Substitutions in a nanobody modelled against a bacterial SH3 domain-containing protein

The target was an SH3 domain-containing protein from Flavobacteriales, possibly just one domain of the full protein.

Target sequence: MKIKLLKILEDYKTKYENPMVLNIGEKVKLGQEEKEEKWKGWIWAESATNQGWVPIQILALGEDNKTATILEFYSSKELNVKKGDLVEKIKSLNGWTWVKNLKTGNEGWIPDEIIG

Starting nanobody (VHH) sequence: DVQLVESGGGLVQPGGSLRLSCAASGRTVSRDAVGWFRQAPGKAREFVVAINYGGTTEDAVSLEGRFTISRDNAKNTVYLQINSLRPEDTAVYYCASIPPGPMTLSTEEEHYDYWGQGTLVTVSS

Backbone model:
């Protein structure tokens, strides 16, 4: 199996996170879509316990476009990384990449701007 | 291109109040998190206050609630109300924003993608 390795070009640090966590089948209330912003990939969603931006790719929109059902597990967790770290690319969505740090085993989002 | 422009800085007396504005062009910031930072002479830039799309705010505990953020999406503008000004509040004040993504709010300057050039607030001693 071939691992896709990326090199971190800049430090990226977050101090405190209460990430939004959404499970398959969970229903969310959507924020108002005002323009053609939805192909930029993030839509505001409210779950029973949290709110935040969610990738539109993991949503099945309800009939009125005011609700959605979650199609795959989502966490908004970000990963702390340092310049020169090597990470395994897991998936990329909408300007962000979910990676695994090979040194620590931790996973999370990093912005595409800091990877090679 | 995206540009954030701060205004409303100037010389004020201790105990006074001031409202700073952050106007955006080239991008609508109504969906962004917007934060205010400041840098006093000879000091590192520090977090002041931020607001996200959902209306959640975070402010620096050391500022004792004297700094209030608000936004007017119709004007594409964010405001910083500064009350009970002290000489130590003298600084260049910057607004900054984070576009939609996994992070909805941050107190860390390195998370902000867009920055203004700053406006100077001087509190007489």
């Amino acid at each position: 199996m071939k691992i896709k390795l990326l090199k971190i070009l800049e430090d990226y640090k977050t101090k405190y996170e209460n990430p939004m966590v959404l499970n398959i089948g969970e229903k969310v209330k959507l924020g108002q879509e005002e323009k053609e912003e939805k192909w930029k990939g993030w839509i505001w969603a409210e779950s029973a316990t949290n709110q935040g931006w969610v990738p539109i790719q993991i949503l099945a929109l309800g009939e009125d476009n005011k609700t959605a059902t979650i199609l795959e597990f989502y966490s908004s967790k970000e990963l702390n990384v340092k310049k020169g770290d090597l990470v395994e690319k897991i998936k990329s969505l909408n300007g962000w990449t979910w990676v695994k740090n090979l040194k620590t085993g931790n996973e999370g989002w990093i912005p595409d701007e800091i990877i090679g | 291109d995206v540009q954030l422009v701060e205004s409303g800085g100037g010389l004020v007396q201790p105990g006074g109040s001031l409202r700073l504005s952050c106007a955006a062009s080239g991008r609508t910031v109504s969906r962004d998190a917007v934060g205010w930072f400041r840098q006093a002479p000879g000091k590192a830039r520090e977090f002041v206050v931020a607001i996200n799309y959902g209306g959640t705010t975070e402010d620096a505990v050391s500022l004792e609630g004297r700094f209030t953020i608000s936004r007017d999406n119709a004007k594409n503008t964010v405001y910083l109300q500064i009350n009970s000004l002290r000489p130590e509040d003298t600084a260049v004040y910057y607004c900054a924003s984070i576009p939609p993504g996994p992070m909805t709010l941050s107190t860390e300057e390195e998370h902000y993608d867009y920055w203004g050039q700053g406006t100077l607030v001087t509190v007489s001693s």

Residues are numbered sequentially along each chain, not by an antibody scheme. The site on the target combined tryptophans on strands (Trp42, Trp44, Trp53, Trp96 and Trp109) with acidic residues such as Glu34, Glu36 and Glu78. It also took in Trp39 and the loop from Asp11 to Lys15. The starting nanobody met this surface with all three CDRs, chiefly CDR3. Every structure and outcome here was computed rather than measured, so the effects on binding are at best informed estimates.

1. The substitution E110G removed a CDR3 glutamate that only grazed target Lys13. After the change, the predicted affinity was about the same, and the starting design remained the current lead. Gly110 made no persistent contact, while binder Arg31 gained a salt bridge to target Glu34. The glutamate had probably contributed little.

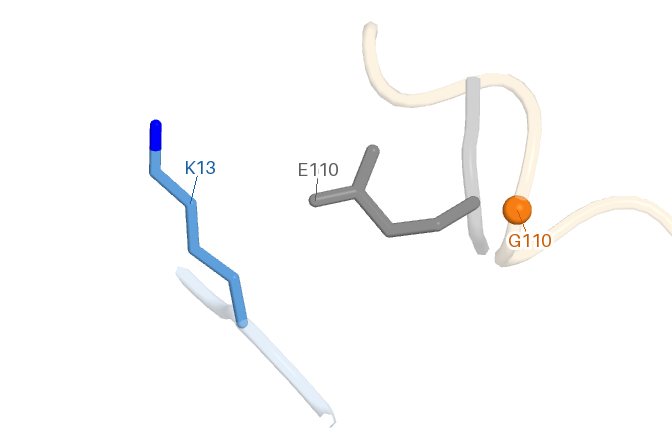
E110G beside target Lys13, with the old side chain gray, the new one orange and target residues blue, as in all the close-ups. Here and below, any dashes link polar atoms that lie close in one sampled model; the description keeps to bonds found in a majority of the models.

2. P100V replaced a CDR3 proline that rested against target Trp42 and Trp53. With valine in place, the nanobody was predicted to bind far worse, and the proline stayed. Val100 kept both tryptophans and also reached target Glu34 and Trp39, while binder Arg27 gained a salt bridge to target Glu36. These added contacts did not explain the loss. Proline restricts its own backbone, so it may have been holding the loop in a shape suited to the site.

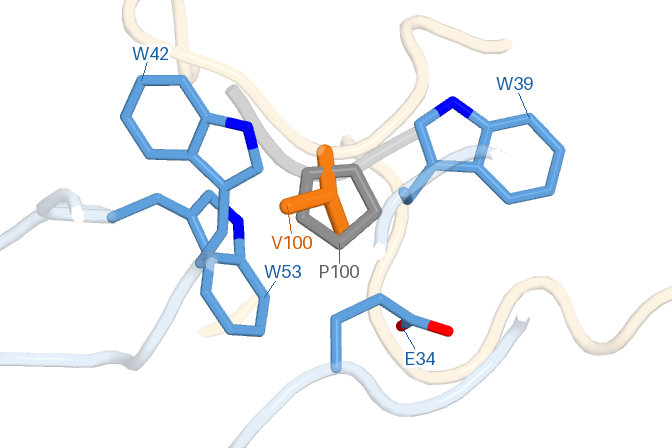
P100V with target Glu34, Trp39, Trp42 and Trp53.

3. Y53D changed the CDR2 tyrosine that lay against target Trp44 and Trp53. Incorporating it was expected to reduce affinity sharply, and it was dropped. The variant could not be placed reliably on the target. A short carboxylate is costly to desolvate and was presumably a poor substitute for a ring against tryptophans.

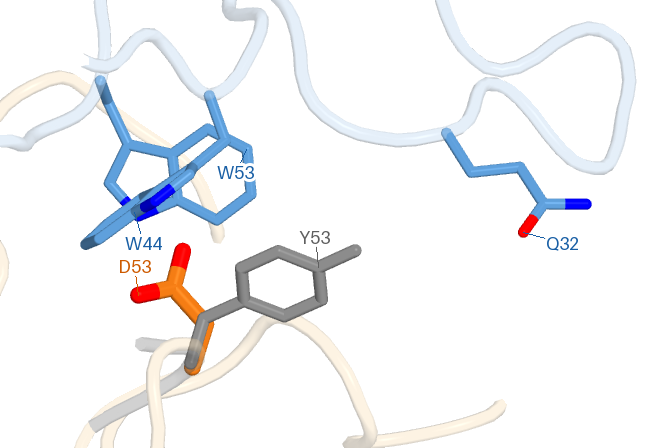
Y53D superimposed on the earlier design's pose, with target Gln32, Trp44 and Trp53.

4. R31E + Y53M + G101D altered all three CDRs. Binder Arg31 had formed a salt bridge with target Glu37, leaned on target Trp53 and hydrogen-bonded to the backbone of target Trp42. Binder Tyr53 had met target Trp44 and Trp53, and Gly101 had brushed target Trp42, Trp53 and Trp96. The set was computed to be strongly affinity-reducing and was not kept. No trustworthy complex emerged. Adding negative charge at an acidic site was a plausible cause, but no single substitution could be blamed.

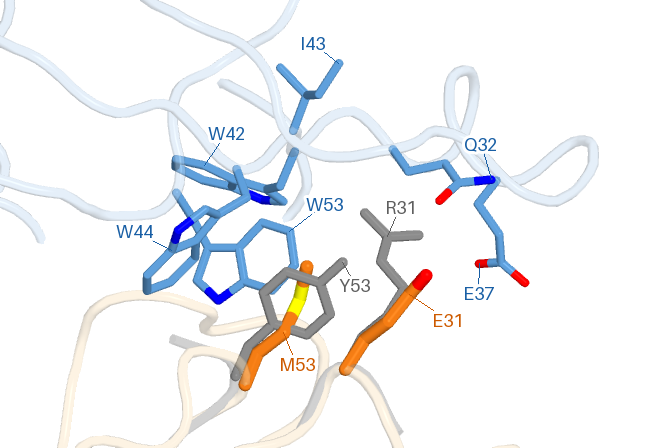
R31E + Y53M superimposed on the earlier design's pose, with target Gln32, Glu37, Trp42, Trp44 and Trp53.

5. E58D + M103G + H111G shortened a CDR2 side chain and removed two in CDR3. Glu58 had made no lasting contact, and Met103 had lain against target Glu78. His111 had touched target Tyr12 and Thr14 and hydrogen-bonded to the backbone of target Lys13. After these substitutions, the predicted affinity was higher, and the variant became the current lead. The new residues made only glancing contacts, but binder Arg27 in CDR1 gained salt bridges to target Glu34 and Glu36, while binder Pro100 left target Trp42. Trimming the side chains may have let the nanobody settle differently, although their separate contributions were unresolved.

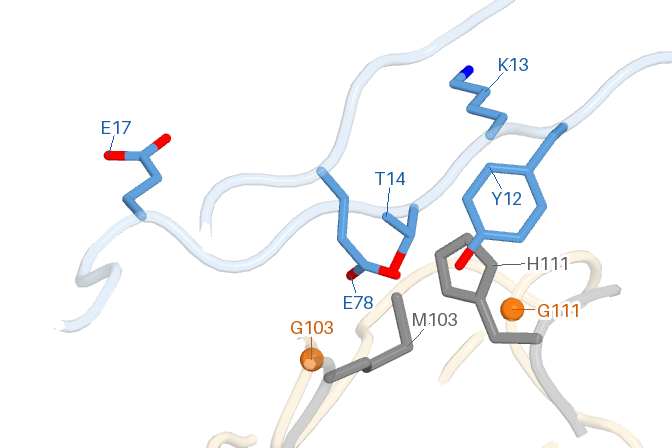
M103G + H111G with target Tyr12, Lys13, Thr14, Glu17 and Glu78.

6. P102I replaced the CDR3 proline nestled among target Trp42, Ser76, Trp96 and Trp109. With isoleucine there, modelled binding was far weaker than for the current lead, which was retained. The variant had no well-defined position on the target. Proline's compact ring stacks well on aromatic faces, and a branched side chain probably reproduced neither that fit nor the backbone geometry.

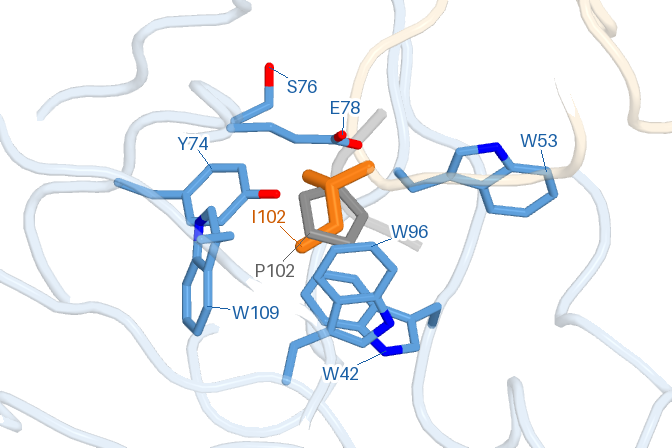
P102I with target Trp42, Ser76, Trp96 and Trp109 among the surrounding residues.

7. G103H put a side chain back where the CDR3 glycine had lightly touched target Trp53, Ser76 and Glu78. Incorporating histidine was predicted to reduce affinity, so glycine stayed. Yet His103 hydrogen-bonded to target Tyr12 and Glu78 and packed against target Glu78 and Trp96. The contacts alone did not account for the result; burying polar groups or losing glycine's backbone freedom may have cost more than the new bonds returned.

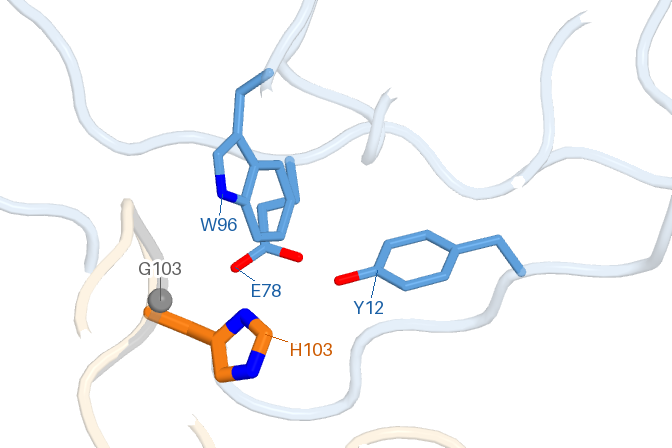
G103H with target Tyr12, Glu78 and Trp96.

8. G54T + T56V + P100N changed CDR2 and CDR3 together. Gly54 had skimmed target Trp44 and Gln51, Thr56 had hydrogen-bonded to target Gln51, and Pro100 had rested on target Glu34 and Trp53. The combination was modelled as strongly affinity-reducing and was discarded. No dependable binding mode was found. Losing Pro100 might have been enough, given round 2, but valine also removed the hydroxyl at position 56, and the effects could not be separated.

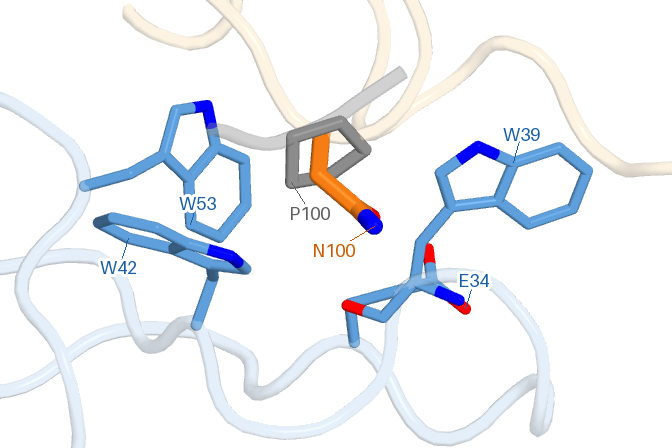
P100N superimposed on the earlier design's pose, with target Glu34, Trp39, Trp42 and Trp53.

9. I98K introduced a positive charge at a CDR3 position whose isoleucine had no regular contact with the target. After this substitution, the computed affinity was higher, and Lys98 joined the round 5 changes in the current lead. The lysine formed a salt bridge with target Glu78. Binder Pro100 also regained target Trp42, and binder Asp113 settled against target Trp39, although near the like charge of target Glu113. The likeliest benefit was a long, basic side chain reaching a carboxylate that isoleucine could not pair with.

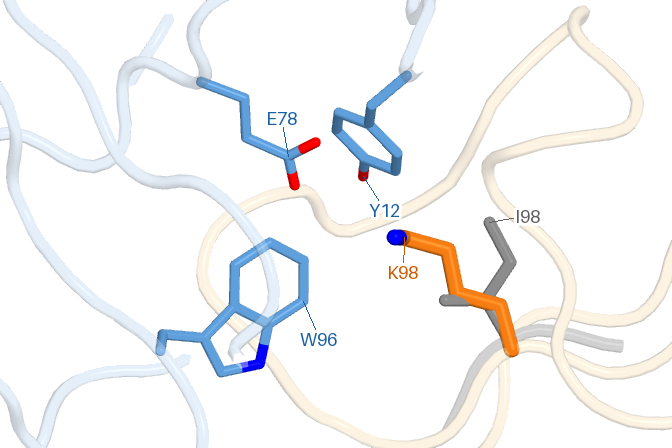
I98K with target Tyr12, Glu78 and Trp96.

10. P100A + G103M + E108I fell entirely within CDR3. Pro100 had contacted target Glu34, Trp42 and Trp53, the Gly103 backbone had hydrogen-bonded to target Glu78, and Glu108 had lain along target Lys13 and Thr14. With these in place, the nanobody was expected to bind far worse, and none was adopted. Its placement became uncertain. Replacing Pro100 or Gly103 had already been unfavorable with other side chains, so either could have contributed.

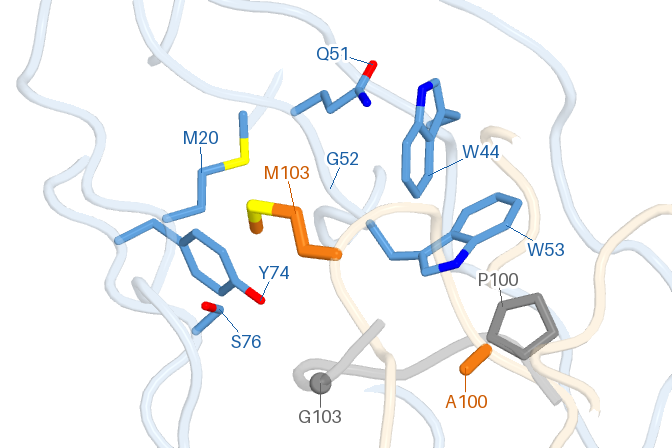
P100A + G103M superimposed on the earlier design's pose, with target residues including Trp44, Gln51, Trp53 and Tyr74.

11. R27Y replaced the CDR1 arginine that formed salt bridges with target Glu34 and Glu36. Incorporating tyrosine was predicted to cut affinity substantially, and the current lead stood. Tyr27 found no stable partner, and hydrogen bonds from binder Arg31 to target Gln32 and from binder Tyr114 to target Trp39 disappeared. The arginine's charge had probably anchored CDR1 to this acidic stretch.

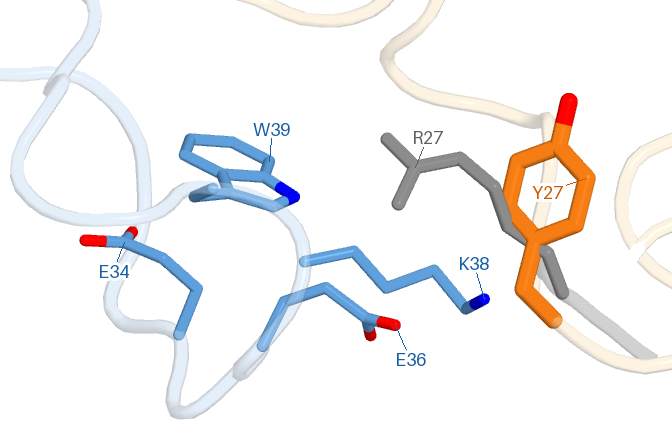
R27Y with target Glu34, Glu36, Lys38 and Trp39.

12. T107W enlarged a CDR3 threonine that just reached target Lys15. It was computed to be strongly affinity-reducing and was set aside. Trp107 packed against that lysine, but binder Arg31 gave up its salt bridge with target Glu34 while gaining contacts with target Trp44 and Trp53. The bulky ring may have shifted the nanobody, gaining local packing at the expense of a charge pair elsewhere.

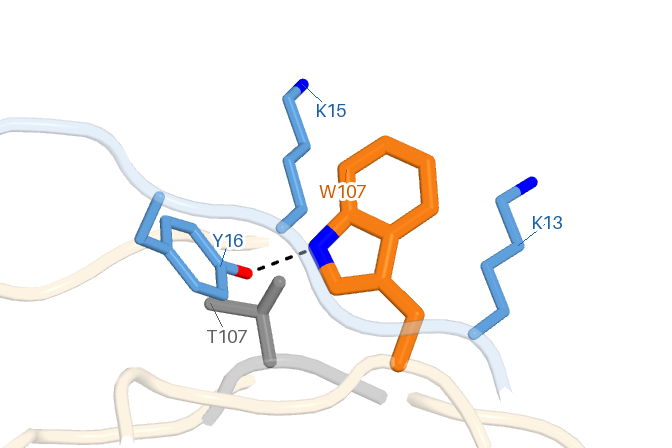
T107W with target Lys13, Lys15 and Tyr16.

13. G101Q added a side chain between binder Pro100 and Pro102, where glycine had brushed target Trp42, Trp53 and Trp96. After the substitution, the expected affinity was far lower, and glycine was kept. No convincing complex was obtained. This turn probably needed glycine's small size or its unusual backbone angles, a reading also consistent with the Asp101 variant in round 4.

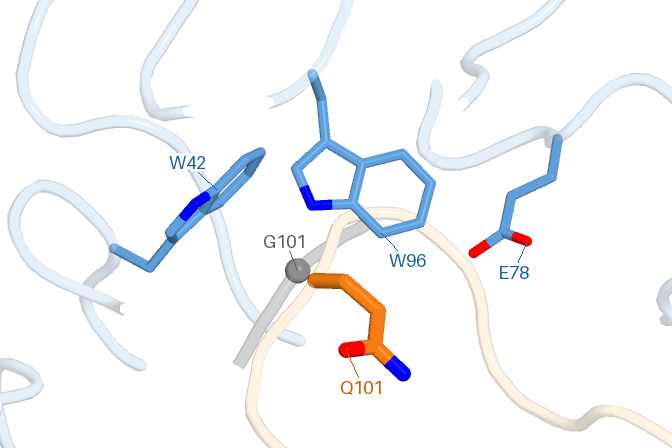
G101Q with target Trp42, Glu78 and Trp96.

14. P100T + G103Y + G111L replaced the proline lying on target Glu34, Trp42 and Trp53, the glycine bonded to target Glu78, and the glycine grazing target Tyr12 and Lys13. With all three in place, predicted binding was far worse, and the current lead was unchanged. The modelled arrangement was too uncertain to interpret. Losing the proline while enlarging both glycines plausibly disturbed CDR3, though no substitution was isolated.

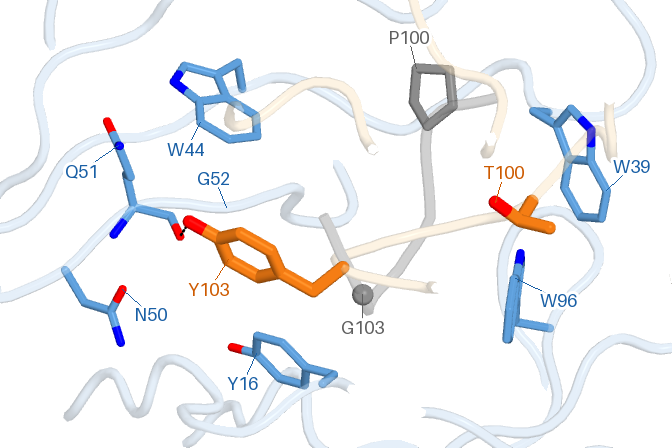
P100T + G103Y with target residues including Tyr16, Trp39, Trp44 and Trp96.

15. Y53W enlarged the CDR2 ring that now lay against target Gln32, Trp44 and Trp53. Incorporating tryptophan was expected to reduce affinity greatly, so tyrosine stayed. The new ring kept both target tryptophans but lost target Gln32, and binder Arg31 no longer packed against target Gln32 or Glu34. Together with round 3, this suggested that the position suited a ring of tyrosine's size, with the larger indole perhaps displacing Arg31.

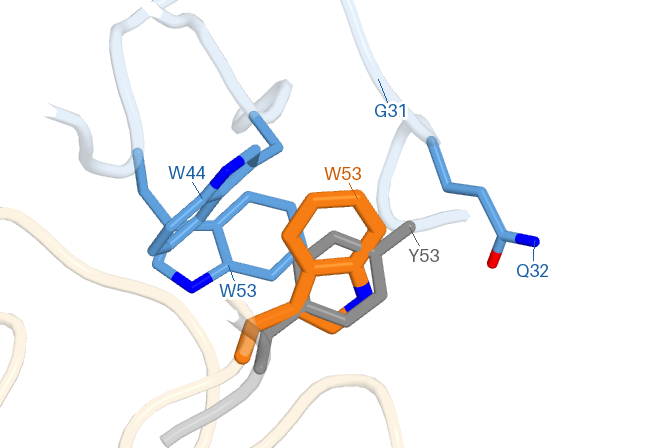
Y53W with target Gly31, Gln32, Trp44 and Trp53.

16. E108V replaced the CDR3 glutamate running alongside target Lys13 and Thr14. The substitution was predicted to be affinity-reducing and was not carried forward. Val108 kept those contacts and added target Lys15, whose backbone gained hydrogen bonds with binder Ser106 and Thr107. However, binder Arg31, Pro100 and Asp113 lost their packing against target Gln32, Trp42 and Trp39, respectively. A closer fit to this loop may have loosened the rest, and valine also lacked a charge to complement the lysines.

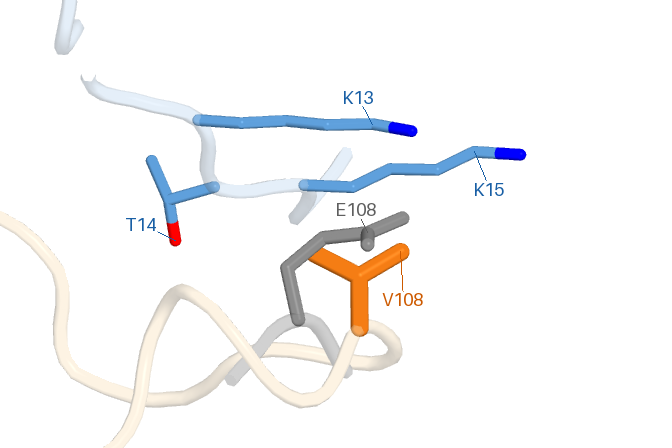
E108V with target Lys13, Thr14 and Lys15.

17. P102S + L105Y + T107S changed the proline seated among target Trp42, Ser76, Trp96 and Trp109, a leucine with no consistent contact, and the threonine near target Lys15. After these CDR3 substitutions, the modelled affinity was far lower, and they were rejected. The nanobody had no reliable placement. Round 6 made the loss of Pro102 the leading suspect, without excluding the other two.

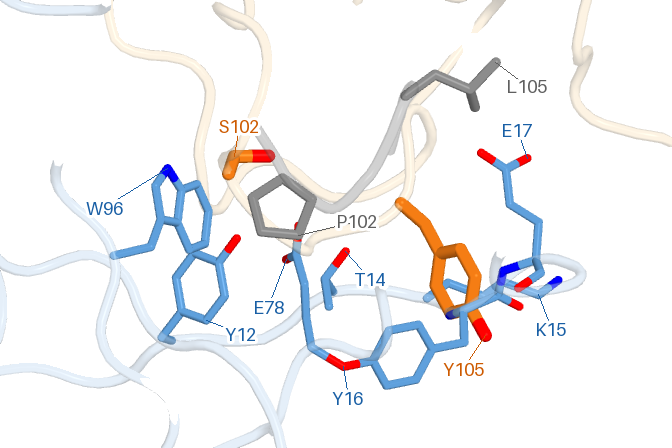
P102S + L105Y superimposed on the earlier design's pose, with target residues including Tyr12, Lys15, Tyr16, Glu78 and Trp96.

The best design overall was the one from round 9, carrying E58D + I98K + M103G + H111G. It was predicted to bind far better than the starting nanobody, and its interface was modelled with confidence.

Final sequence: DVQLVESGGGLVQPGGSLRLSCAASGRTVSRDAVGWFRQAPGKAREFVVAINYGGTTDDAVSLEGRFTISRDNAKNTVYLQINSLRPEDTAVYYCASKPPGPGTLSTEEEGYDYWGQGTLVTVSS

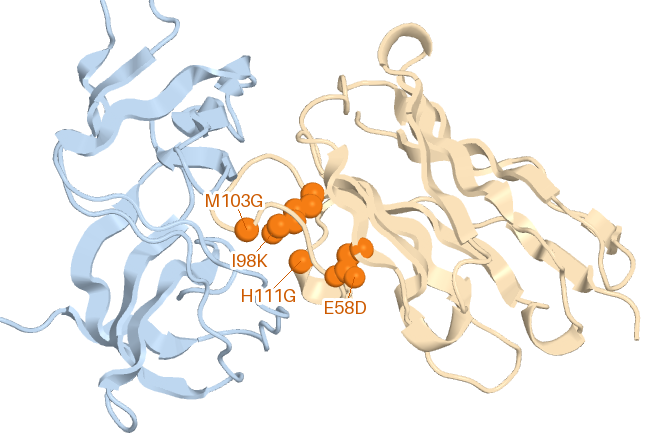
The whole final complex, with the target pale blue, the binder pale orange and the side chains that differ from the start shown as orange spheres.

The predictions favored a compact CDR3 turn against the target's tryptophans. Binder Pro100 met target Trp42 and Trp53, binder Pro102 sat among target Trp42, Trp96 and Trp109, and Gly101 linked the two; each fared badly when replaced alone. Glycine was preferred to histidine at binder position 103, and tyrosine to aspartate or tryptophan at position 53. Binder Thr104 on target Trp44, and binder Pro99 and Tyr114 on target Trp39, also belonged to the interface but were never varied.

Around that core, the predictions favored long, basic side chains facing the target's glutamates: binder Arg27 for Glu34 and Glu36, and binder Lys98 for Glu78. Binder Arg31 also paired with target Glu34, though it was never changed alone, and binder Glu108 was preferred to valine beside the target's lysine-bearing loop. The changes to avoid were disrupting the Pro-Gly-Pro turn, removing the charge at Arg27, setting an acid against the tryptophans, and putting a bulky indole at binder position 53 or 107. Extra local contacts were a poor guide, since several variants gained them while their predicted affinity fell.